The target was an antibiotic biosynthesis monooxygenase from Verrucomicrobiaceae, or possibly one domain of it, and the binder was a nanobody (VHH).

Target sequence: MISLLITVEVDPTRVDEFIAYITEEAADARTKEPGCRRFEISQSIDTPNHFSLAEAYDDLEALEAHRNTPHFILFKERASNGLILNKTAILGNIIDS

Starting nanobody: QVQLQQSGGGLVQAGGSLRLSCAASGRTSRIYTTGWFRQAPGKEREFVGGIGRIEDVETYADSVRGRFTISRDDAKATVYLQMNSLKPEDTAVYYCATSDSLNPTTAPEDFAIWGQGTQVTVSS

Co-folded model of the target and the binder:
């Protein structure tokens, strides 16, 4: 089982727009992807345009399947044009949960 | 078994733009990171920018941030470096390189496969 930990900095004037897009994407991932085990969204307590995504997948094949879903492709399209200012990602093996 | 073919480059005046291409062939399923590096005469090879396949996370050196953009075309197995607002300091041989590291890296030693290099010359 693998984890994908993402941080996102969002245009501060479009935070509500991002929340709408990412919550729809997270719900689709959890309900439509048999290989998606976690998709949690956190908003920074001190900096409201900063978010963390905690995702988990069965394996790298499940993550590749996620990247090819229509709902993820739609999310990427919606998040284009300056909505996301910065992003980091760390992929890891889940060794304790 | 991965091979990288670079194209683009050349001579351009300061303030101009160029687009570099890095086309991959062979067993490209193991490519998780594509990076761009540059080497000016008498200098060490330096990281310019990179893109990760898993989340398309873009990383840029401070000297190019806001001027250079990396993009990927999965259908052509090609990564592009769009260079805008070019400066004489950007003059170098540019290399694309790939890594099977699952997480982003900027260290040249983590990249196993390298393109042949292309000259970019920015005149003042």
């Amino acid at each position: 089982m693998i984890s994908l930990l993402i941080t996102v900095e969002v245009d501060p004037t479009r935070v509500d727009e991002f929340i709408a897009y990412i919550t729809e994407e997270a719900a689709d991932a959890r309900t439509k992807e048999p290989g998606c085990r976690r998709f949690e969204i956190s908003q920074s307590i001190d900096t409201p345009n900063h978010f963390s995504l905690a995702e988990a997948y069965d394996d790298l094949e499940a993550l590749e399947a996620h990247r090819n879903t229509p709902h993820f492709i739609l999310f990427k399209e919606r998040a284009s044009n300056g909505l996301i200012l910065n992003k980091t990602a760390i992929l890891g093996n889940i060794i304790d949960s | 078994q991965v091979q990288l073919q670079q194209s683009g480059g050349g001579l351009v005046q300061a303030g101009g733009s160029l687009r570099l291409s890095c086309a991959a062939s062979g067993r490209t399923s193991r490519i998780y990171t594509t990076g761009w590096f540059r080497q000016a005469p008498g200098k060490e090879r330096e990281f310019v920018g990179g893109i990760g396949r898993i989340e398309d996370v873009e990383t840029y050196a401070d000297s190019v941030r806001g001027r250079f953009t990396i993009s990927r075309d999965d259908a052509k197995a090609t990564v592009y470096l769009q260079m805008n607002s070019l400066k004489p300091e950007d003059t170098a041989v540019y290399y694309c390189a790939t890594s099977d590291s699952l997480n982003p890296t900027t260290a040249p030693e983590d990249f196993a496969i390298w393109g042949q290099g292309t000259q970019v010359t920015v005149s003042s």

The site combined target strand residues (Leu4, Ile6, Glu55 and Lys87 to Leu91) with target helix residues (Leu60, Leu63, Glu64, Arg67 and Lys76). Numbering is sequential along each chain, and residues not marked as the target's belong to the nanobody. All structures, and the effect of every swap, were predicted rather than measured.

At the outset, CDR2 residues 53 to 57 spanned the strands and helices, while Leu102 and Asn103 of CDR3 lay against target Leu91. Each step modified the parent sequence, meaning the best design up to that point, and only a variant that ranked better replaced it.

## Step 1

Y32G/R53G/I54D ranked worse than the parent sequence. Arg53 had formed a salt bridge with target Glu64, Ile54 had rested on target Leu4 and Leu63, and Tyr32 in CDR1 had grazed target Leu60. The variant could not be placed reliably. Losing the bridge and setting a carboxylate among leucines were both plausible costs.

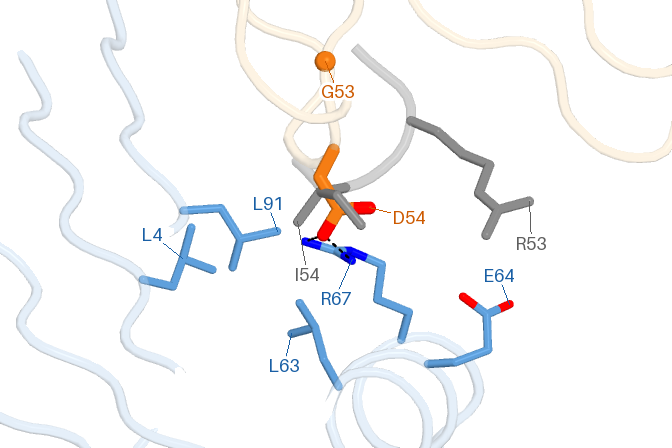
I54D and R53G near target Leu4, Leu63, Glu64 and Arg67, with old side chains in gray, new ones in orange and target residues in blue. Dashes in these pictures mark polar contacts in a single prediction; the text follows the consensus of the predictions, so the two can differ.

## Step 2

I54L/D56E/L102I was disfavored by the calculation. Asp56 had paired with target Arg67 and Lys76, while Ile54 and Leu102 had nestled against target leucines. Although charge and hydrophobicity were preserved, no dependable pose emerged, suggesting that length or branching mattered at one or more of these positions.

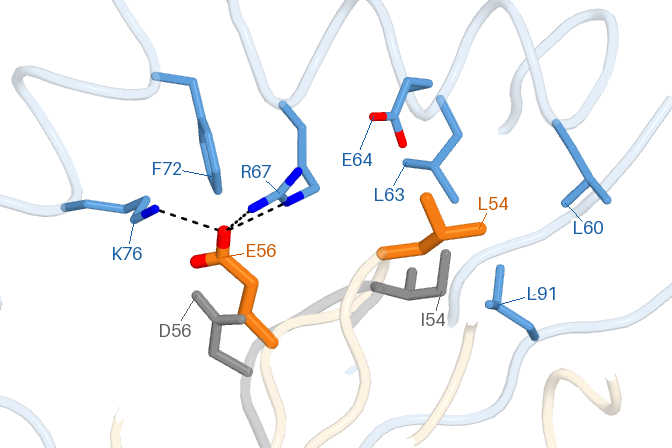
I54L and D56E with target Leu63, Arg67 and Lys76.

## Step 3

Y32W/I54L/N103P was predicted to diminish binding greatly. Asn103 had lain against target Ile90 and Leu91 and hydrogen-bonded to the latter's backbone. Proline lacks that side-chain amide and constrains the loop, but the variant's pose was uncertain, and the other swaps may have contributed.

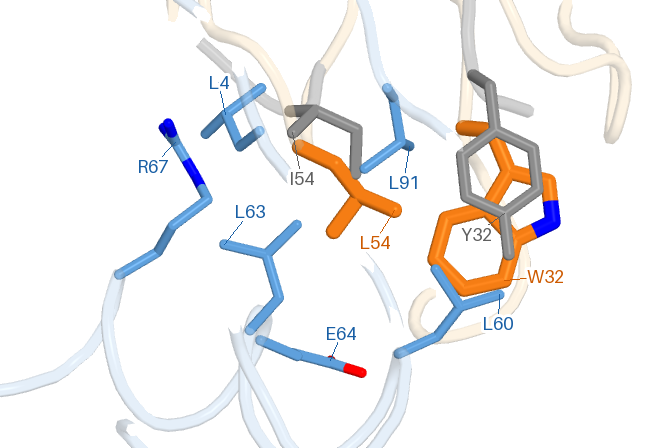
I54L and Y32W with target Leu4, Leu60 and Leu63.

## Step 4

Predicted affinity decreased sharply with D56S/N103D, and the binding mode was left undefined. Serine could not reproduce the salt bridges from Asp56 to target Arg67 and Lys76. Aspartate resembles asparagine in shape but lacks its hydrogen-bond donor, which the backbone of target Leu91 may have required.

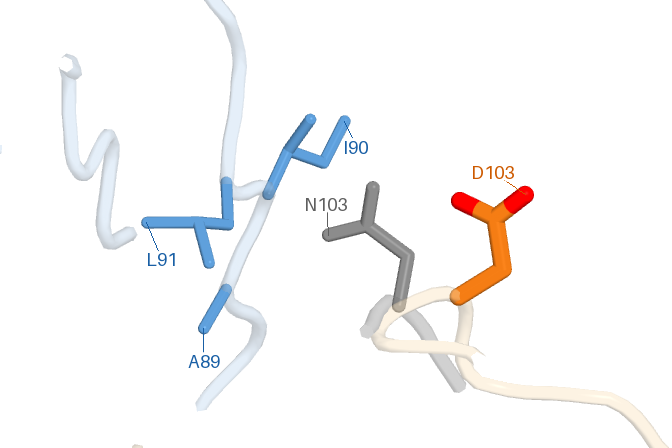
N103D laid onto the earlier pose, beside target Ala89, Ile90 and Leu91.

## Step 5

G52A/A107R ranked better and became the parent sequence. Neither position 52 in CDR2 nor 107 in CDR3 touched the target consistently, before or after, and Ile54 lost its packing against target Leu63. The contacts therefore did not explain the gain, although replacing glycine might have stiffened CDR2.

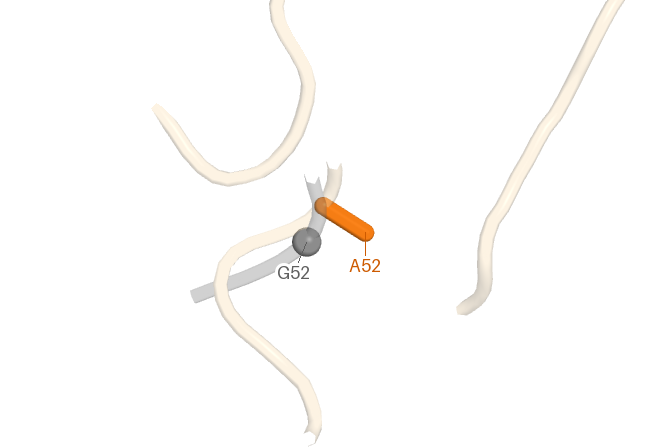
G52A, with no target residue near enough to be drawn.

## Step 6

T33P/N103T was predicted to destabilize the complex severely, and it gave no reliable pose. Threonine is polar but shorter than asparagine, and may not have reached the backbone of target Leu91. Thr33 had made no lasting target contact, though proline there could have distorted CDR1.

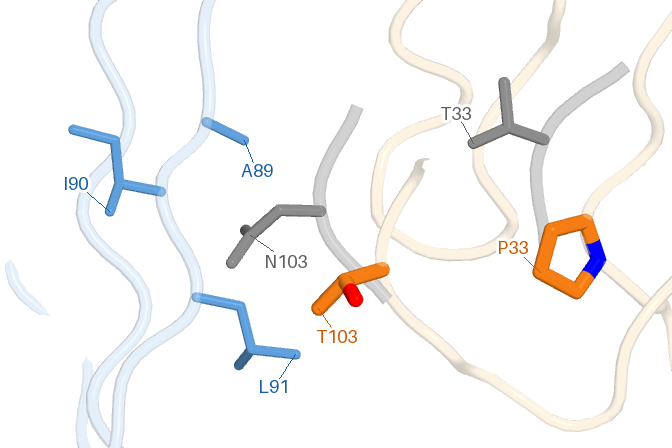
N103T and T33P with target Ala89, Ile90 and Leu91.

## Step 7

The calculation strongly disfavored E55Y/N103L. The nanobody's Glu55 had stretched across target Leu4, Ile6 and Ala89, holding target Lys87 through a salt bridge and a backbone hydrogen bond. Tyrosine removed that charge, and leucine removed the amide of Asn103. Either loss could explain why the variant found no clear position on the target.

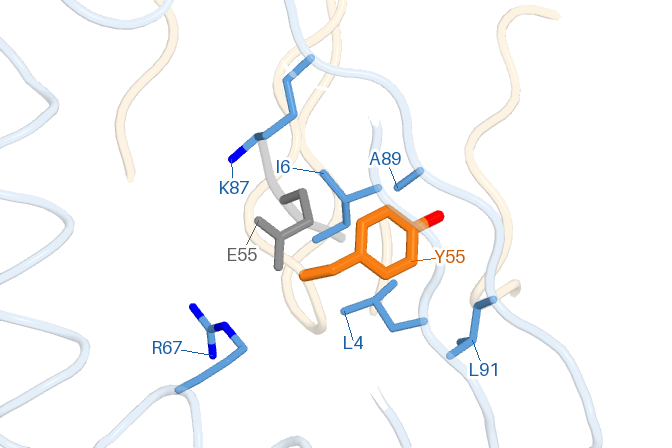
E55Y with target Leu4, Ile6, Lys87 and Ala89.

## Step 8

I54P/D56S/L102I ranked far worse. In the parent sequence, Ile54 had met target Leu4, Asp56 had paired with target Lys76, and Leu102 had leaned on target Leu60 and Leu91. Without a trustworthy new pose, a constrained CDR2, a missing charge and altered branching all remained possible causes.

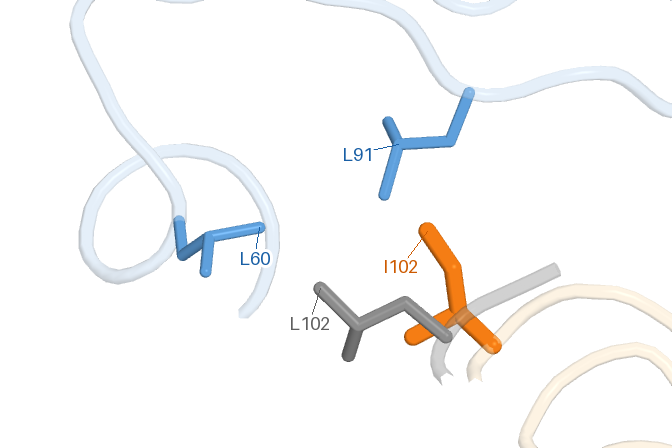
L102I superimposed on the earlier pose, with target Leu60 and Leu91.

## Step 9

I54E/E55Y/V57K brought a large decrease in predicted affinity, with no well-defined complex. Charges replaced the hydrophobic side chains of Ile54, which had touched target Leu4, and Val57, which had covered target Thr88 and Ala89. Burying them would probably have been costly, and the acid that paired with target Lys87 was also gone.

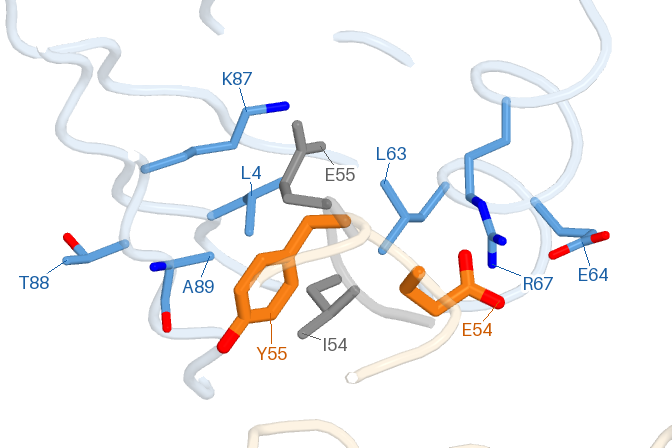
E55Y and I54E laid onto the earlier pose, near target Leu4, Leu63, Lys87 and Ala89.

## Step 10

E58L/S101R/A112S was predicted to boost binding, and all three swaps were carried forward. Position 58 in CDR2 and positions 101 and 112 in CDR3 had no persistent target contact in either design, so the interface offered no direct explanation.

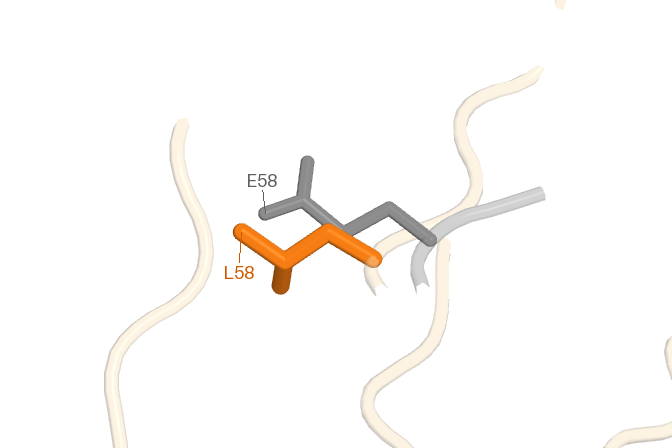
E58L, with no target residue within drawing range.

## Step 11

V57W/L102I was heavily disfavored by the calculation. Val57 had sat against target Thr88, and Leu102 against target Leu60 and Leu91, whereas the variant's placement was uncertain. Tryptophan may have been too bulky for the strand surface. However, every variant containing L102I had lost ground, and neither swap was tested alone.

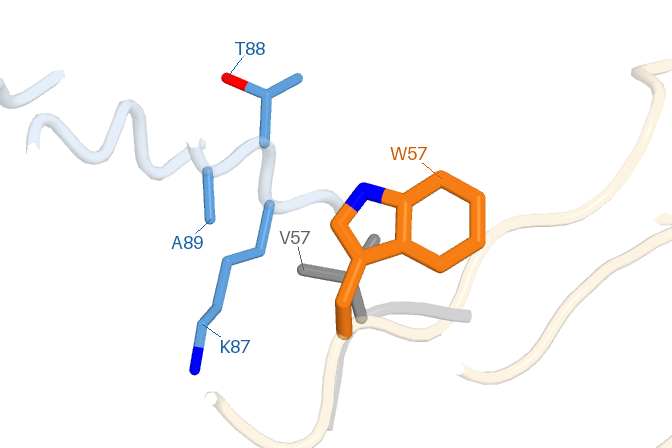
V57W beside target Lys87, Thr88 and Ala89.

## Step 12

I54H/V57I/P104I ranked much worse and yielded no convincing pose. In this parent sequence, Ile54 had fitted among target Leu4, Ala89 and Leu91, a nonpolar patch probably ill suited to histidine. Pro104 had only brushed target Ala89 but may have shaped CDR3, and isoleucine added bulk where Val57 had met target Thr88.

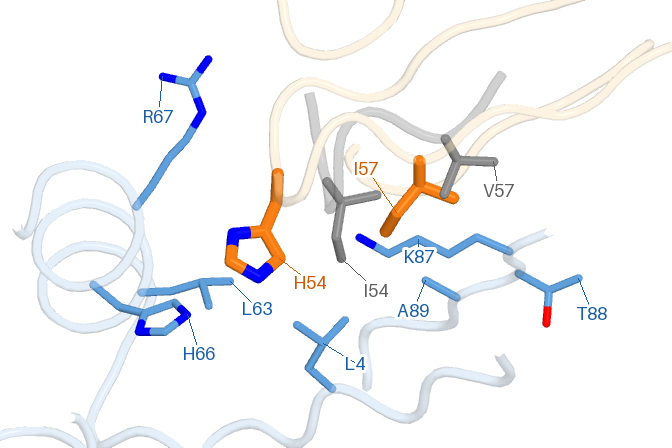
I54H and V57I with target Leu4, Leu63, Thr88 and Ala89.

## Step 13

With I54Y/N103F, predicted affinity decreased steeply. Tyrosine may have crowded the patch that Ile54 had occupied, and a phenyl ring could not replace the hydrogen bond from Asn103 to target Leu91. The modelled complex was too uncertain to distinguish these effects.

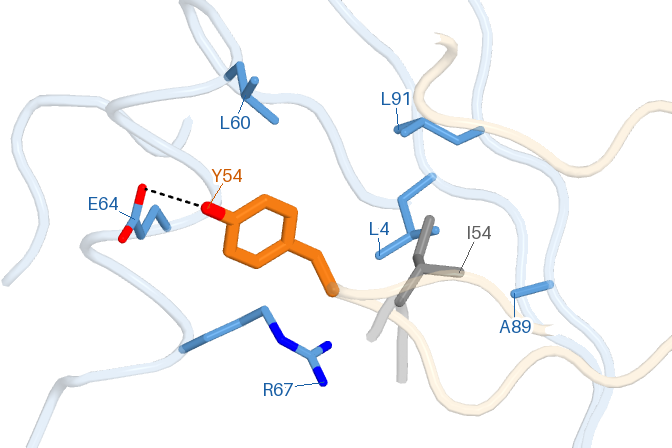
I54Y with target Leu4, Ala89 and Leu91.

## Step 14

R30S/R53Y was predicted to stabilize the complex and became the new parent sequence. Arg53 had formed a salt bridge with target Glu64 while lying against the like-charged target Arg67. Tyr53 hydrogen-bonded to both, kept the packing against that arginine and also made a backbone hydrogen bond to it.

A neutral, polar ring plausibly suited this mixed-charge surface, even though Ile54 loosened from target Leu4 and Leu91, and Leu102 from target Leu60. Position 30 in CDR1 made no regular contact in either form, but a contribution from R30S could not be excluded.

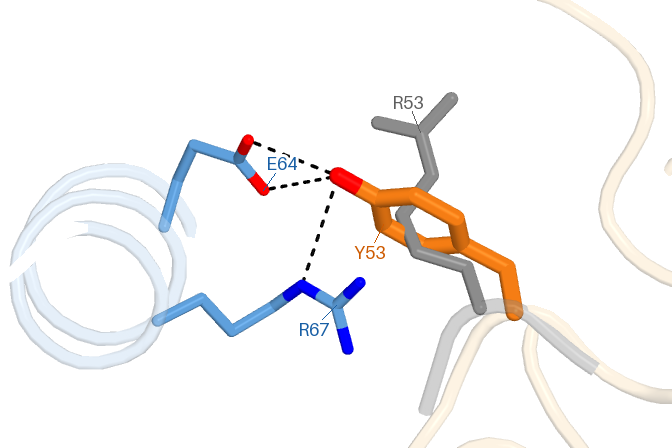
R53Y with target Glu64 and Arg67.

## Step 15

Y53F/I54V ranked far worse. Phe53, lacking the hydroxyl, made none of the hydrogen bonds of Tyr53 and only skimmed target Arg67. Meanwhile, Val54 packed against target Leu63 and Leu91, which Ile54 had only grazed, and Leu102 regained target Leu60. Because the variant lost ground despite this added packing, the tyrosine hydroxyl appeared important, although its removal was not tested alone.

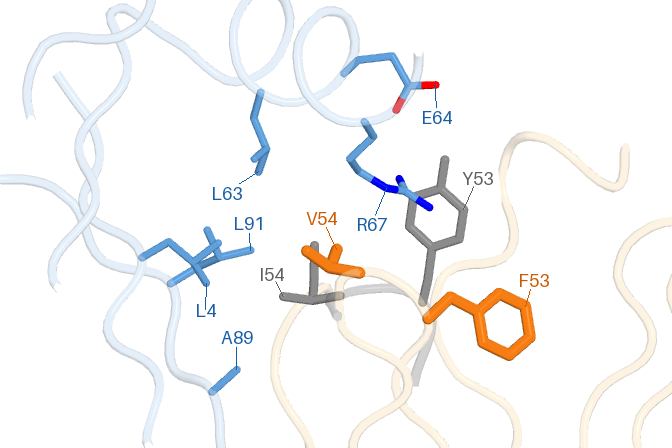
I54V and Y53F with target Leu63, Glu64, Arg67 and Leu91.

## Step 16

E55R/N103Y/P104S was predicted to diminish binding drastically, and no credible pose was found. The nanobody's Glu55 had lain close to the target's own Glu55, so charge reversal might have eased a repulsion. It also, however, put a positive charge in place of the partner of target Lys87. In CDR3, the amide that bonded to target Leu91 and the neighboring proline were lost as well.

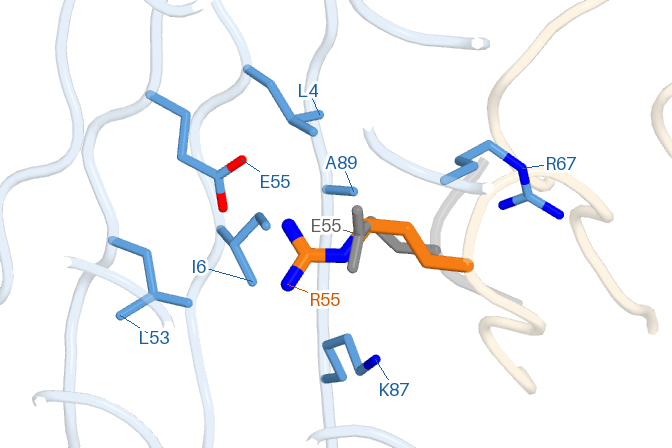
E55R laid onto the earlier pose, with target Leu4, Ile6, Glu55 and Lys87.

## Step 17

I54V/D56K/N103A was strongly disfavored by the calculation, and its pose was unresolved. Lysine would be expected to repel target Lys76, which Asp56 had attracted, and an alanine side chain could not hydrogen-bond to target Leu91. The effect of shortening the loosely held Ile54 could not be separated from these.

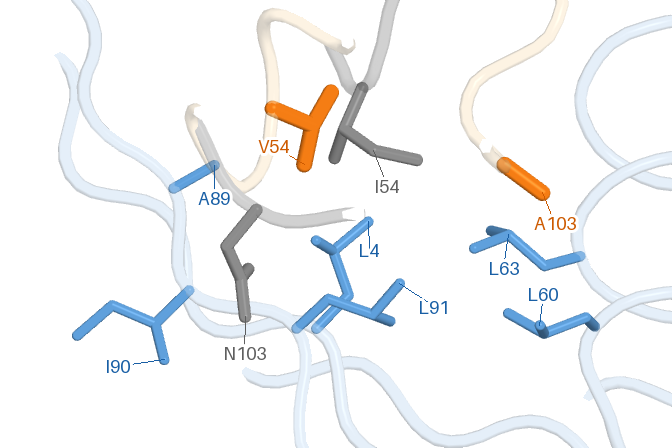
I54V and N103A with target Leu4, Leu63, Ala89 and Leu91.

## Final design and target preferences

The best design came from step 14. It carried R30S/G52A/R53Y/E58L/S101R/A107R/A112S, ranked far better than the start and had a confidently predicted interface.

Final nanobody: QVQLQQSGGGLVQAGGSLRLSCAASGRTSSIYTTGWFRQAPGKEREFVGGIAYIEDVLTYADSVRGRFTISRDDAKATVYLQMNSLKPEDTAVYYCATSDRLNPTTRPEDFSIWGQGTQVTVSS

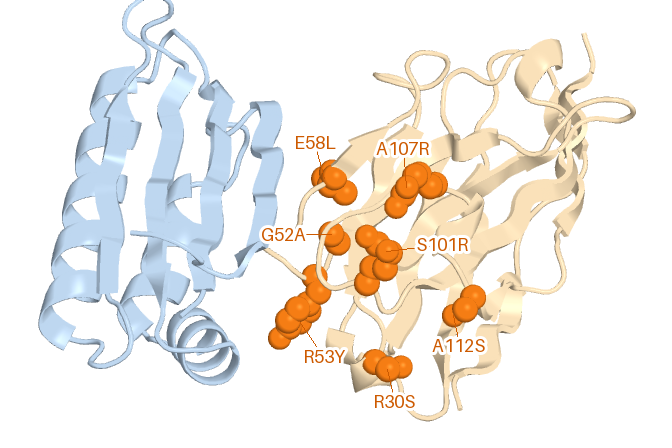
The whole final complex, with the target in pale blue, the nanobody in pale orange and side chains that differ from the start as orange spheres.

Against the helices, the predictions favored a hydrogen-bonding aromatic at position 53, where tyrosine engaged target Glu64 and Arg67, and a short acid at 56 for target Lys76. Against the strands, they favored glutamate at 55, reaching over target Leu4, Ile6 and Ala89 to target Lys87, and a compact hydrophobic residue at 57 on target Thr88. Target Leu91 was best served by leucine at 102 and by asparagine at 103, which bonded to its backbone. Isoleucine stayed at 54, although its final contacts were light. Framework Arg72 remained near the like-charged target Arg67 and was never varied.

The predictions argued against removing or reversing the CDR2 acidic charges, placing charged or bulky residues at 54 or 57, and giving up the Tyr53 hydroxyl or the Asn103 amide. Because swaps always came in groups, these preferences are inferences. Every favored variant left positions 54 to 57 and 102 to 104 intact.